A phenylalanine at the very end of the chain was the most distinctive residue of this site on the bis(5'-nucleosyl)-tetraphosphatase of Lactobacillus. The binder designed against it was a nanobody (VHH). All structures and effects on binding were computed, and none was measured.

Target: MEYSAGAIIFRTIETERKFLIVQSLWHRTWGFPKGHLENHETTLQAAHREVFEETGLRPNFLSQFKTSLTYPVASGQDKLVTLFLAQFDEQQVPIWQPEEIVDGKWVDLKTAKDLLSRPALFNCLQEANNFLDF

Starting nanobody: EVQLVESGGGLVQAGGFLRLSCELRGSLFNIFNMAWFRQAPGKEREFVAGMGFYARYAEFVKGRFTISRDNAKSTVYLQMSSLKPEDTAIYFCARRNPRKNGVSTSAIDYWGRGTQVTVSS

In silico complex, binder last:
Amino acid sequence: MEYSAGAIIFRTIETERKFLIVQSLWHRTWGFPKGHLENHETTLQAAHREVFEETGLRPNFLSQFKTSLTYPVASGQDKLVTLFLAQFDEQQVPIWQPEEIVDGKWVDLKTAKDLLSRPALFNCLQEANNFLDF
Amino acid sequence: EVQLVESGGGLVQAGGFLRLSCELRGSLFNIFNMAWFRQAPGKEREFVAGMGFYARYAEFVKGRFTISRDNAKSTVYLQMSSLKPEDTAIYFCARRNPRKNGVSTSAIDYWGRGTQVTVSS
């Protein structure tokens, strides 16, 4: 089992909530910023580190919420991805880690559903958005 | 077994106040939207207030009620003030399905038994 952590990052500007999705270098697929756990990190510590490394952003993590998905990787092992929810209501432009990320977009739920590479990723996003508001 | 246990209802005069409590048992609490609905005799069950990270209120509340939660106690509260006779109803605690949104009863996966609130004129 491989373990990764990351975050669903949202911002609300003029009442419009948008989510950050990133396109990975290797697979050219859209997902959330994330990476493998290192040393003796907690999943939350790994999520903070990976979000900053991949995007240059330091959002405010809402640590009471997390969600996860599991999928097989090329090795034949499963990968468990833990995703936290983080607020970034600033307009700072991300700086992508060139070894990992080729592009990123702030998107609404409709666009995220169209672009995210796995239905399970959208399900995680929907749970996160539903947690924020009734 | 998931259970929602309401308390705090009763009889109060118009202009009075009550605090309802609801404990979620047999489930994680922190990650769920919790809500209060009410049902008056002869009417459909209607949304009153809900809370995940942010709170949401039905328009008829107009600042008179406040929803809050204590994650350490797995408990959601409804502080009701300026009560009116039309607030008389059974008040139900509810947990929303994390895969659904909105204020419809169809979005709810678990209901409490309800607690009676009666406001006399």

Residues are numbered sequentially along each chain, without an antibody numbering scheme. The target's site comprised a helix running through Asn123, Glu127, Asn130, Phe131 and Leu132, a tail of Asp133 and Phe134, and a loop and strand from Leu62 to Ser68. All mutations were in the nanobody, and each variant was compared with the parent sequence, the best design up to that point.

## Variant 1: Ile31

Threonine was put in place of Ile31, a CDR1 residue that lay against the target's Phe65. Per the model, this probably enhanced recognition of the target, and the mutation was kept. Thr31 still touched Phe65, so the contacts did not explain the gain, although a small polar side chain may have suited a partly exposed position.

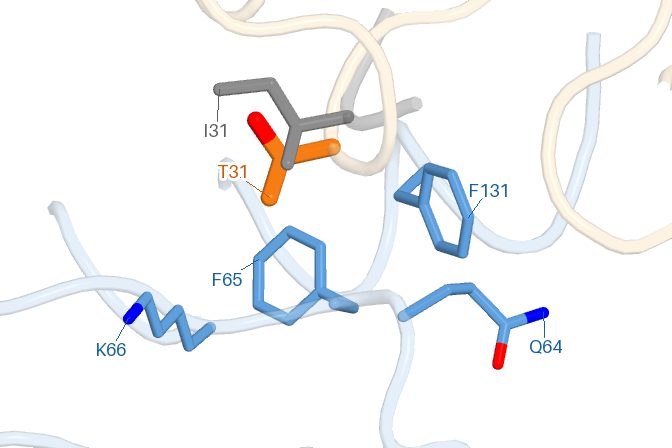
Threonine in place of Ile31 near the target's Gln64, Phe65, Lys66 and Phe131, with the old side chain gray, the new one orange and target residues blue. In every panel, a dashed line is a polar contact in that particular model; the text goes by what most predictions agree on, which may be fewer bonds.

## Variant 2: Gly52 and Phe53

CDR2 received alanine in place of Gly52, which grazed the target's Phe131, and leucine in place of Phe53, which contacted Leu62, Phe131 and Leu132. Given these mutations, the model expected improved binding, and both were carried forward.

Ala52 reached Asp133 and Phe134. Leu53 gave up Leu62 but added a main-chain hydrogen bond with Leu132 to the existing one with Phe131, while Thr31 left Phe65. The added methyl group and slimmer hydrophobic side chain may together have seated CDR2 closer to the helix end.

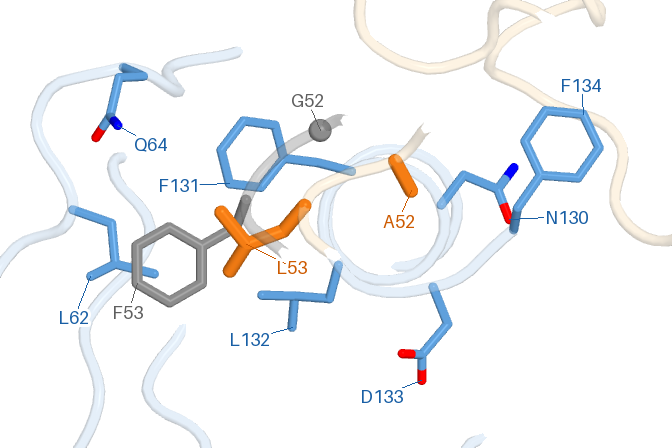
Alanine in place of Gly52 and leucine in place of Phe53, beside the target's Leu62 and Asn130 to Phe134.

## Variant 3: Asn30 and Arg99

Arginine went in place of Asn30, which brushed the target's Gln64, and serine in place of Arg99, a CDR3 residue that lay on Asn123 and formed a salt bridge with Glu127. The predicted outcome was a large loss, and the parent stood. The complex could not be modelled reliably. Removal of the charge pair was a plausible cause, though the mutations were not separated.

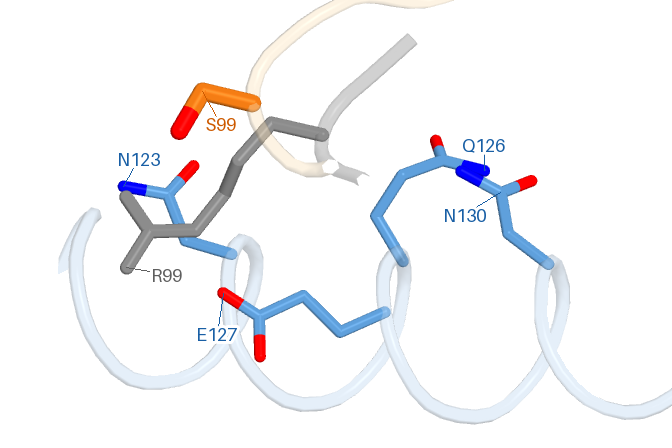
Serine in place of Arg99, laid onto the parent's pose near the target's Asn123, Gln126, Glu127 and Asn130.

## Variant 4: Ala35 and Arg96

Valine was put in place of Ala35 and serine in place of Arg96. Both old residues touched the target's Phe134, and Arg96, in CDR3, also contacted Asn130 and hydrogen-bonded to the main chain of Asp133. Following these mutations, the target was predicted to be bound far worse, and they were dropped. No dependable pose emerged. Serine was probably too short to reach the tail, and valine may have crowded the terminal ring.

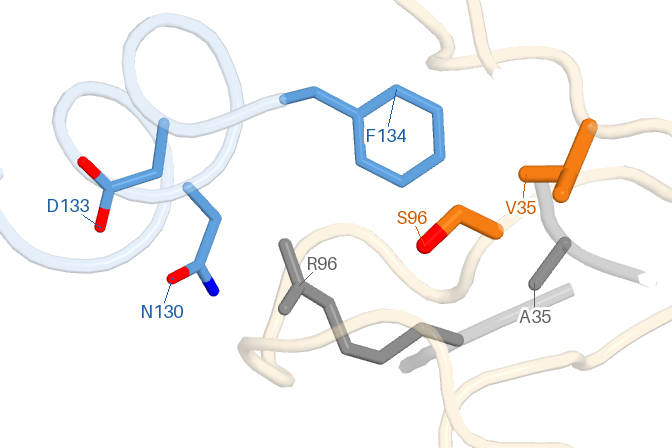
Valine in place of Ala35 and serine in place of Arg96, with the target's Asn130, Asp133 and Phe134.

## Variant 5: Phe29

Aspartate went in place of Phe29, a CDR1 residue without lasting target contact. The modelled complex bound about as tightly as the parent's, and the parent was retained. Asp29 also stayed clear of the target, which probably explained the tolerance for so different a side chain. Leu53 lost its hydrogen bond with Leu132 at no evident cost.

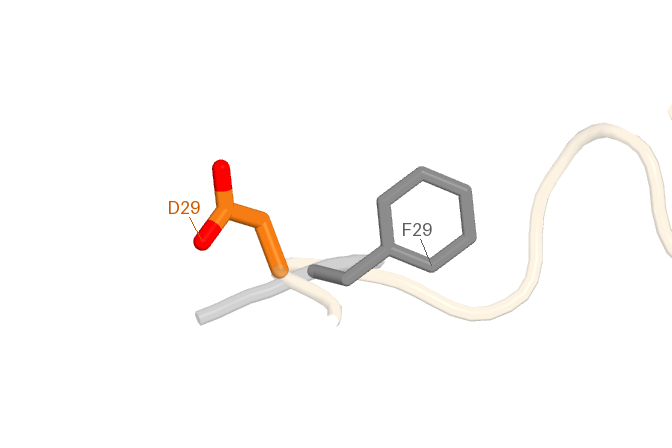
Aspartate in place of Phe29, with no target residue near enough to be drawn.

## Variant 6: Phe29, Tyr54 and Arg99

Aspartate in place of Phe29 was combined with methionine in place of Tyr54 and serine in place of Arg99. Tyr54 had shared a main-chain hydrogen bond with the target's Leu132, and Arg99 had paired with Glu127. The point to note was a greatly weakened predicted interaction, so nothing was kept.

Met54 and Ser99 only skimmed the target, and Arg96 lost its bond to Asp133. Since Asp29 alone had been neutral, the damage probably came from position 54, position 99 or both.

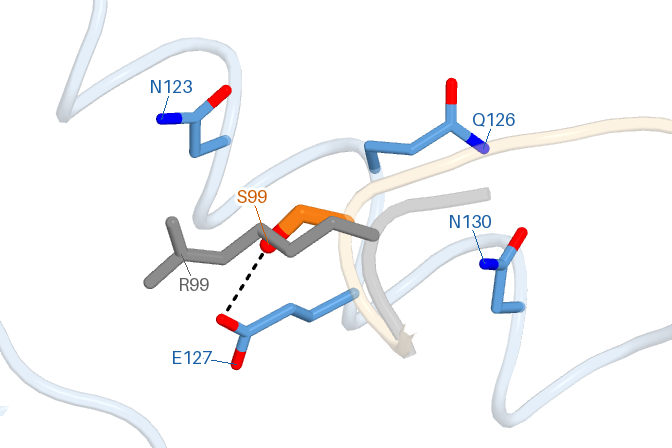
Serine in place of Arg99, facing the target's Asn123, Gln126, Glu127 and Asn130.

## Variant 7: Arg96 and Arg99

Lysine was put in place of Arg96, which contacted the target's Asn130 and tail, and tyrosine in place of Arg99, the partner of Glu127. Per the model, this probably impaired recognition severely, and the variant was set aside. Its placement was uncertain. Lysine kept the charge but lacked arginine's broad hydrogen-bonding head, and tyrosine could not form a salt bridge; either might have mattered.

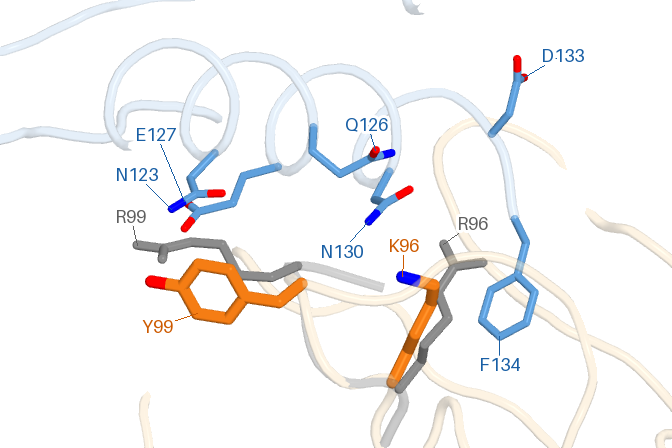
Lysine in place of Arg96 and tyrosine in place of Arg99, laid onto the parent's pose near the target's Glu127, Asn130, Asp133 and Phe134.

## Variant 8: Leu28, Phe29 and Asn101

Aspartates went in place of Leu28 and Phe29, neither in steady contact with the target, and glycine in place of Asn101, which grazed Gln126 and Asn130. Given these mutations, the model expected better binding, and all three entered the parent sequence.

None made a firm contact, but the main chain of the nanobody's Asn97 gained a hydrogen bond to Asn130, while Ala52 slipped off Phe134. Glycine may have let CDR3 settle, although the contacts left the gain largely unexplained.

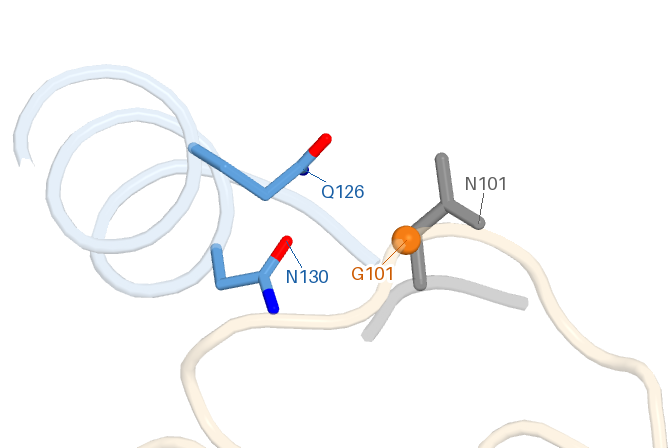
Glycine in place of Asn101, near the target's Gln126 and Asn130.

## Variant 9: Tyr54

Proline was put in place of Tyr54, whose main chain bonded with the target's Leu132. The computed outcome for engagement of the target was a large loss, and tyrosine stayed. No trustworthy pose was found. Proline has no amide hydrogen and restricts the backbone, so it probably disturbed the way CDR2 met the helix end.

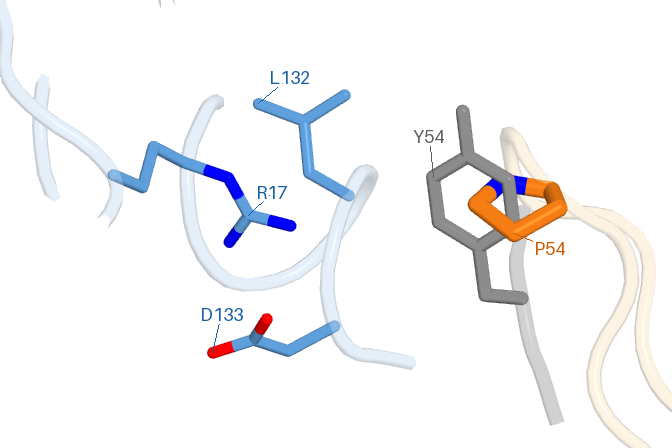
Proline in place of Tyr54, with the target's Arg17, Leu132 and Asp133.

## Variant 10: Arg99 and Gly101

Serine went in place of Arg99, still paired with the target's Glu127, and threonine in place of Gly101, which lightly touched Gln126 and Asn130. Following these mutations, the target was predicted to be bound worse, and neither was kept.

Ser99 hydrogen-bonded to Glu127 and Thr101 rested on Gln126, but Asn97 lost its bond to Asn130. A neutral hydroxyl was probably an incomplete substitute for the salt bridge.

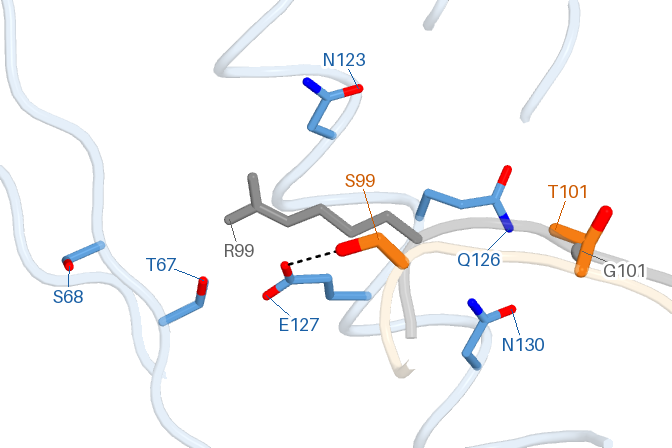
Serine in place of Arg99 and threonine in place of Gly101, near the target's Asn123, Gln126, Glu127 and Asn130.

## Variant 11: Tyr54 and Asn97

Methionine was put in place of Tyr54 and threonine in place of Asn97, whose main chains bonded to the target's Leu132 and Asn130, respectively. The modelled complex bound less tightly, leaving the parent unchanged. Thr97 preserved its bond, whereas Met54 again made only glancing contact. This pointed to position 54, where tyrosine may have helped to position the backbone.

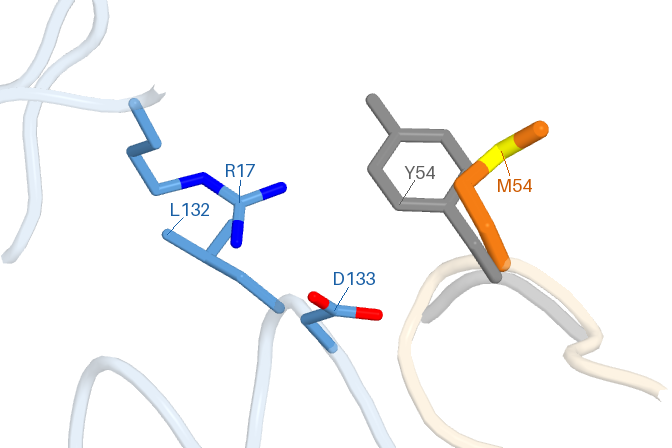
Methionine in place of Tyr54, near the target's Arg17, Leu132 and Asp133.

## Variant 12: Asn30, Arg56 and Gly101

This variant carried arginine in place of Asn30, lysine in place of Arg56 and threonine in place of Gly101. Asn30 and Gly101 had little or no target contact, while Arg56, in CDR2, lay on Phe134 and hydrogen-bonded to its main chain. Together the mutations weakened the predicted interaction and were not adopted.

Lys56 kept the packing but lost the hydrogen bond, Arg30 merely brushed Gln64, and Thr101 touched Gln126. In this pose, the lost bond may have outweighed the additions.

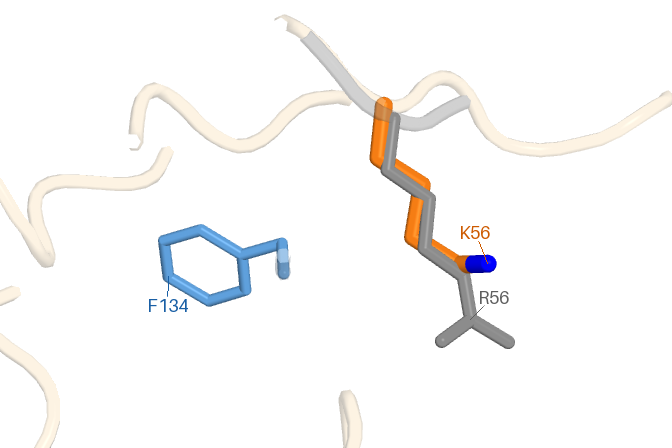
Lysine in place of Arg56, beside the target's Phe134.

## Variant 13: Asn33 and Arg99

Valine went in place of Asn33, a CDR1 residue that skimmed the target's Asn130 and Phe134, and serine in place of Arg99, which contacted Asn123 and Glu127. Per the model, recognition was probably much impaired, and the parent was retained.

Val33 nestled against Phe131 and Phe134, but Ser99 scarcely reached the helix, and Tyr54 and Asn97 lost their main-chain bonds. The new packing apparently could not offset the looser hold elsewhere.

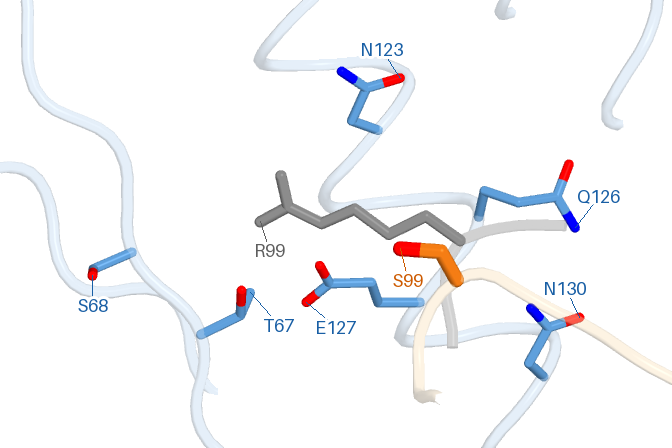
Serine in place of Arg99, with the target's Asn123, Gln126, Glu127 and Asn130.

## Variant 14: Tyr54 and Arg96

Leucine was put in place of Tyr54, which bonded with the target's Leu132, and alanine in place of Arg96, which bonded to the main chain of Asn130 and Asp133. Given these mutations, the model expected sharply diminished binding, and both were discarded. The pose could not be assigned with confidence. Alanine could supply none of arginine's side-chain hydrogen bonds, though leucine may have shared the blame.

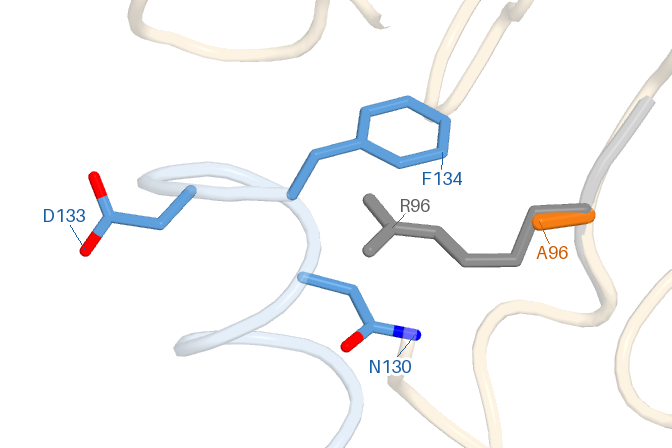
Alanine in place of Arg96, laid onto the parent's pose near the target's Asn130, Asp133 and Phe134.

## Variant 15: Asn30 and Asn33

Arginine went in place of Asn30, which had no steady contact, and valine in place of Asn33, which grazed the target's Asn130 and Phe134. The predicted outcome was an improvement, and this became the parent sequence.

The pose shifted. Arg30 lay on Thr67 and formed a salt bridge with Glu127, Val33 packed against Phe131 and Phe134, and Thr31 regained Phe65 and paired its main chain with Lys66. The nanobody's Phe32 and Ala35 lost contacts. Both mutations had appeared in losing variants, so their value probably depended on each other or on retaining residues such as Arg99.

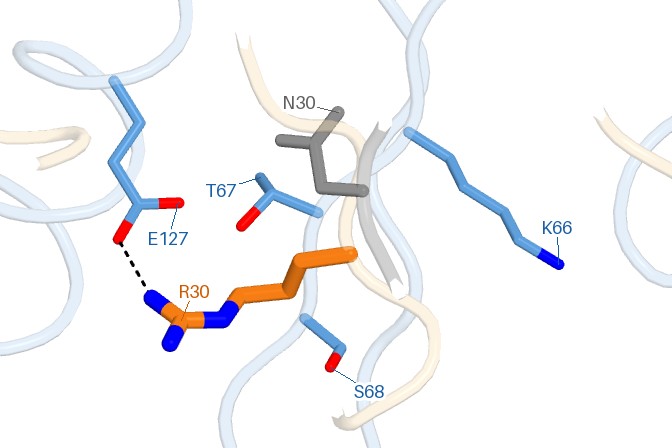
Arginine in place of Asn30 near the target's Lys66, Thr67, Ser68 and Glu127, with the old binder laid onto the new pose.

## Variant 16: Arg56 and Gly101

Lysine was put in place of Arg56, which now packed on the target's Phe134 without a hydrogen bond, and threonine in place of Gly101, which brushed Asn130. Following these mutations, the target was predicted to be bound better, and both were kept.

Lys56 maintained the contact with Phe134, and Thr101 rested on Asn130. Unlike in variant 12, there was no hydrogen bond to forfeit at position 56, which may explain the reversal.

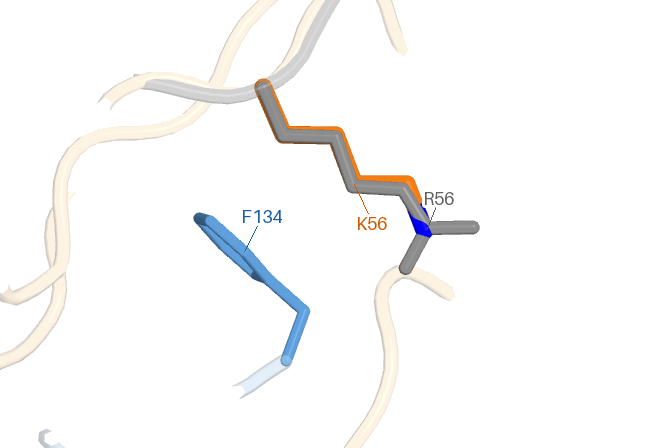
Lysine in place of Arg56, next to the target's Phe134.

## Variant 17: Thr31 and Leu53

Isoleucine went in place of Thr31, which touched the target's Phe65 and Phe131 and hydrogen-bonded to the main chain of Lys66. Phenylalanine went in place of Leu53, which packed among Leu62, Phe131 and Leu132. The modelled complex with these original residues bound less tightly, and the parent stood.

Ile31 kept the main-chain pairing but lost the additional bond to Lys66, presumably for want of a hydroxyl. Phe53 reached Gln64, yet Val33 left Phe134 and the nanobody's Lys100 lost its bond to Asn130. The extra bulk may have nudged the binder aside.

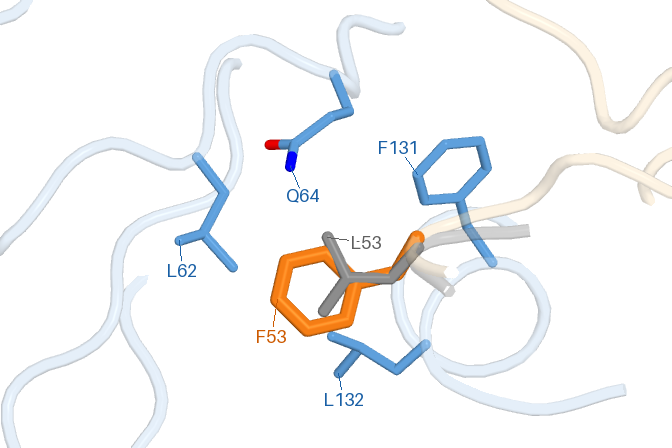
Phenylalanine in place of Leu53, among the target's Leu62, Gln64, Phe131 and Leu132.

## What the target favored

Variant 16 was the best design overall, with a confidently modelled interface and far better predicted binding than the start. It carried Asp28, Asp29, Arg30, Thr31, Val33, Ala52, Leu53, Lys56 and Thr101.

Final nanobody: EVQLVESGGGLVQAGGFLRLSCELRGSDDRTFVMAWFRQAPGKEREFVAGMALYAKYAEFVKGRFTISRDNAKSTVYLQMSSLKPEDTAIYFCARRNPRKTGVSTSAIDYWGRGTQVTVSS

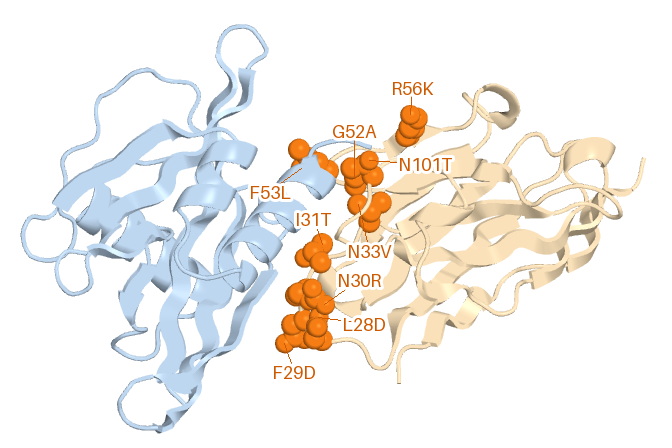
The final complex, with the target pale blue, the binder pale orange and the side chains that differ from the start as orange spheres.

The predictions favored compact hydrophobic side chains around the target's Phe131 and Phe134. Val33 touched both rings, Leu53 covered Phe131 along with Leu62 and Leu132, and Ala52, Val103 and the long side chain of Lys56 lay against Phe134. The neighboring loop suited threonine at position 31, able both to pack on Phe65 and to bond to the main chain of Lys66.

Along the helix, they favored positive charge and hydrogen bonds. Arg30 finally supplied the salt bridge to Glu127, Arg99 bonded to Asn123, and Asn130 was held by Arg96 and the main chain of Pro98 and Lys100.

The changes to avoid were proline at position 54 and, less certainly, any other replacement of Tyr54, Arg96 or Arg99. Every variant that altered one of these was predicted to bind worse, although only the proline was tested alone.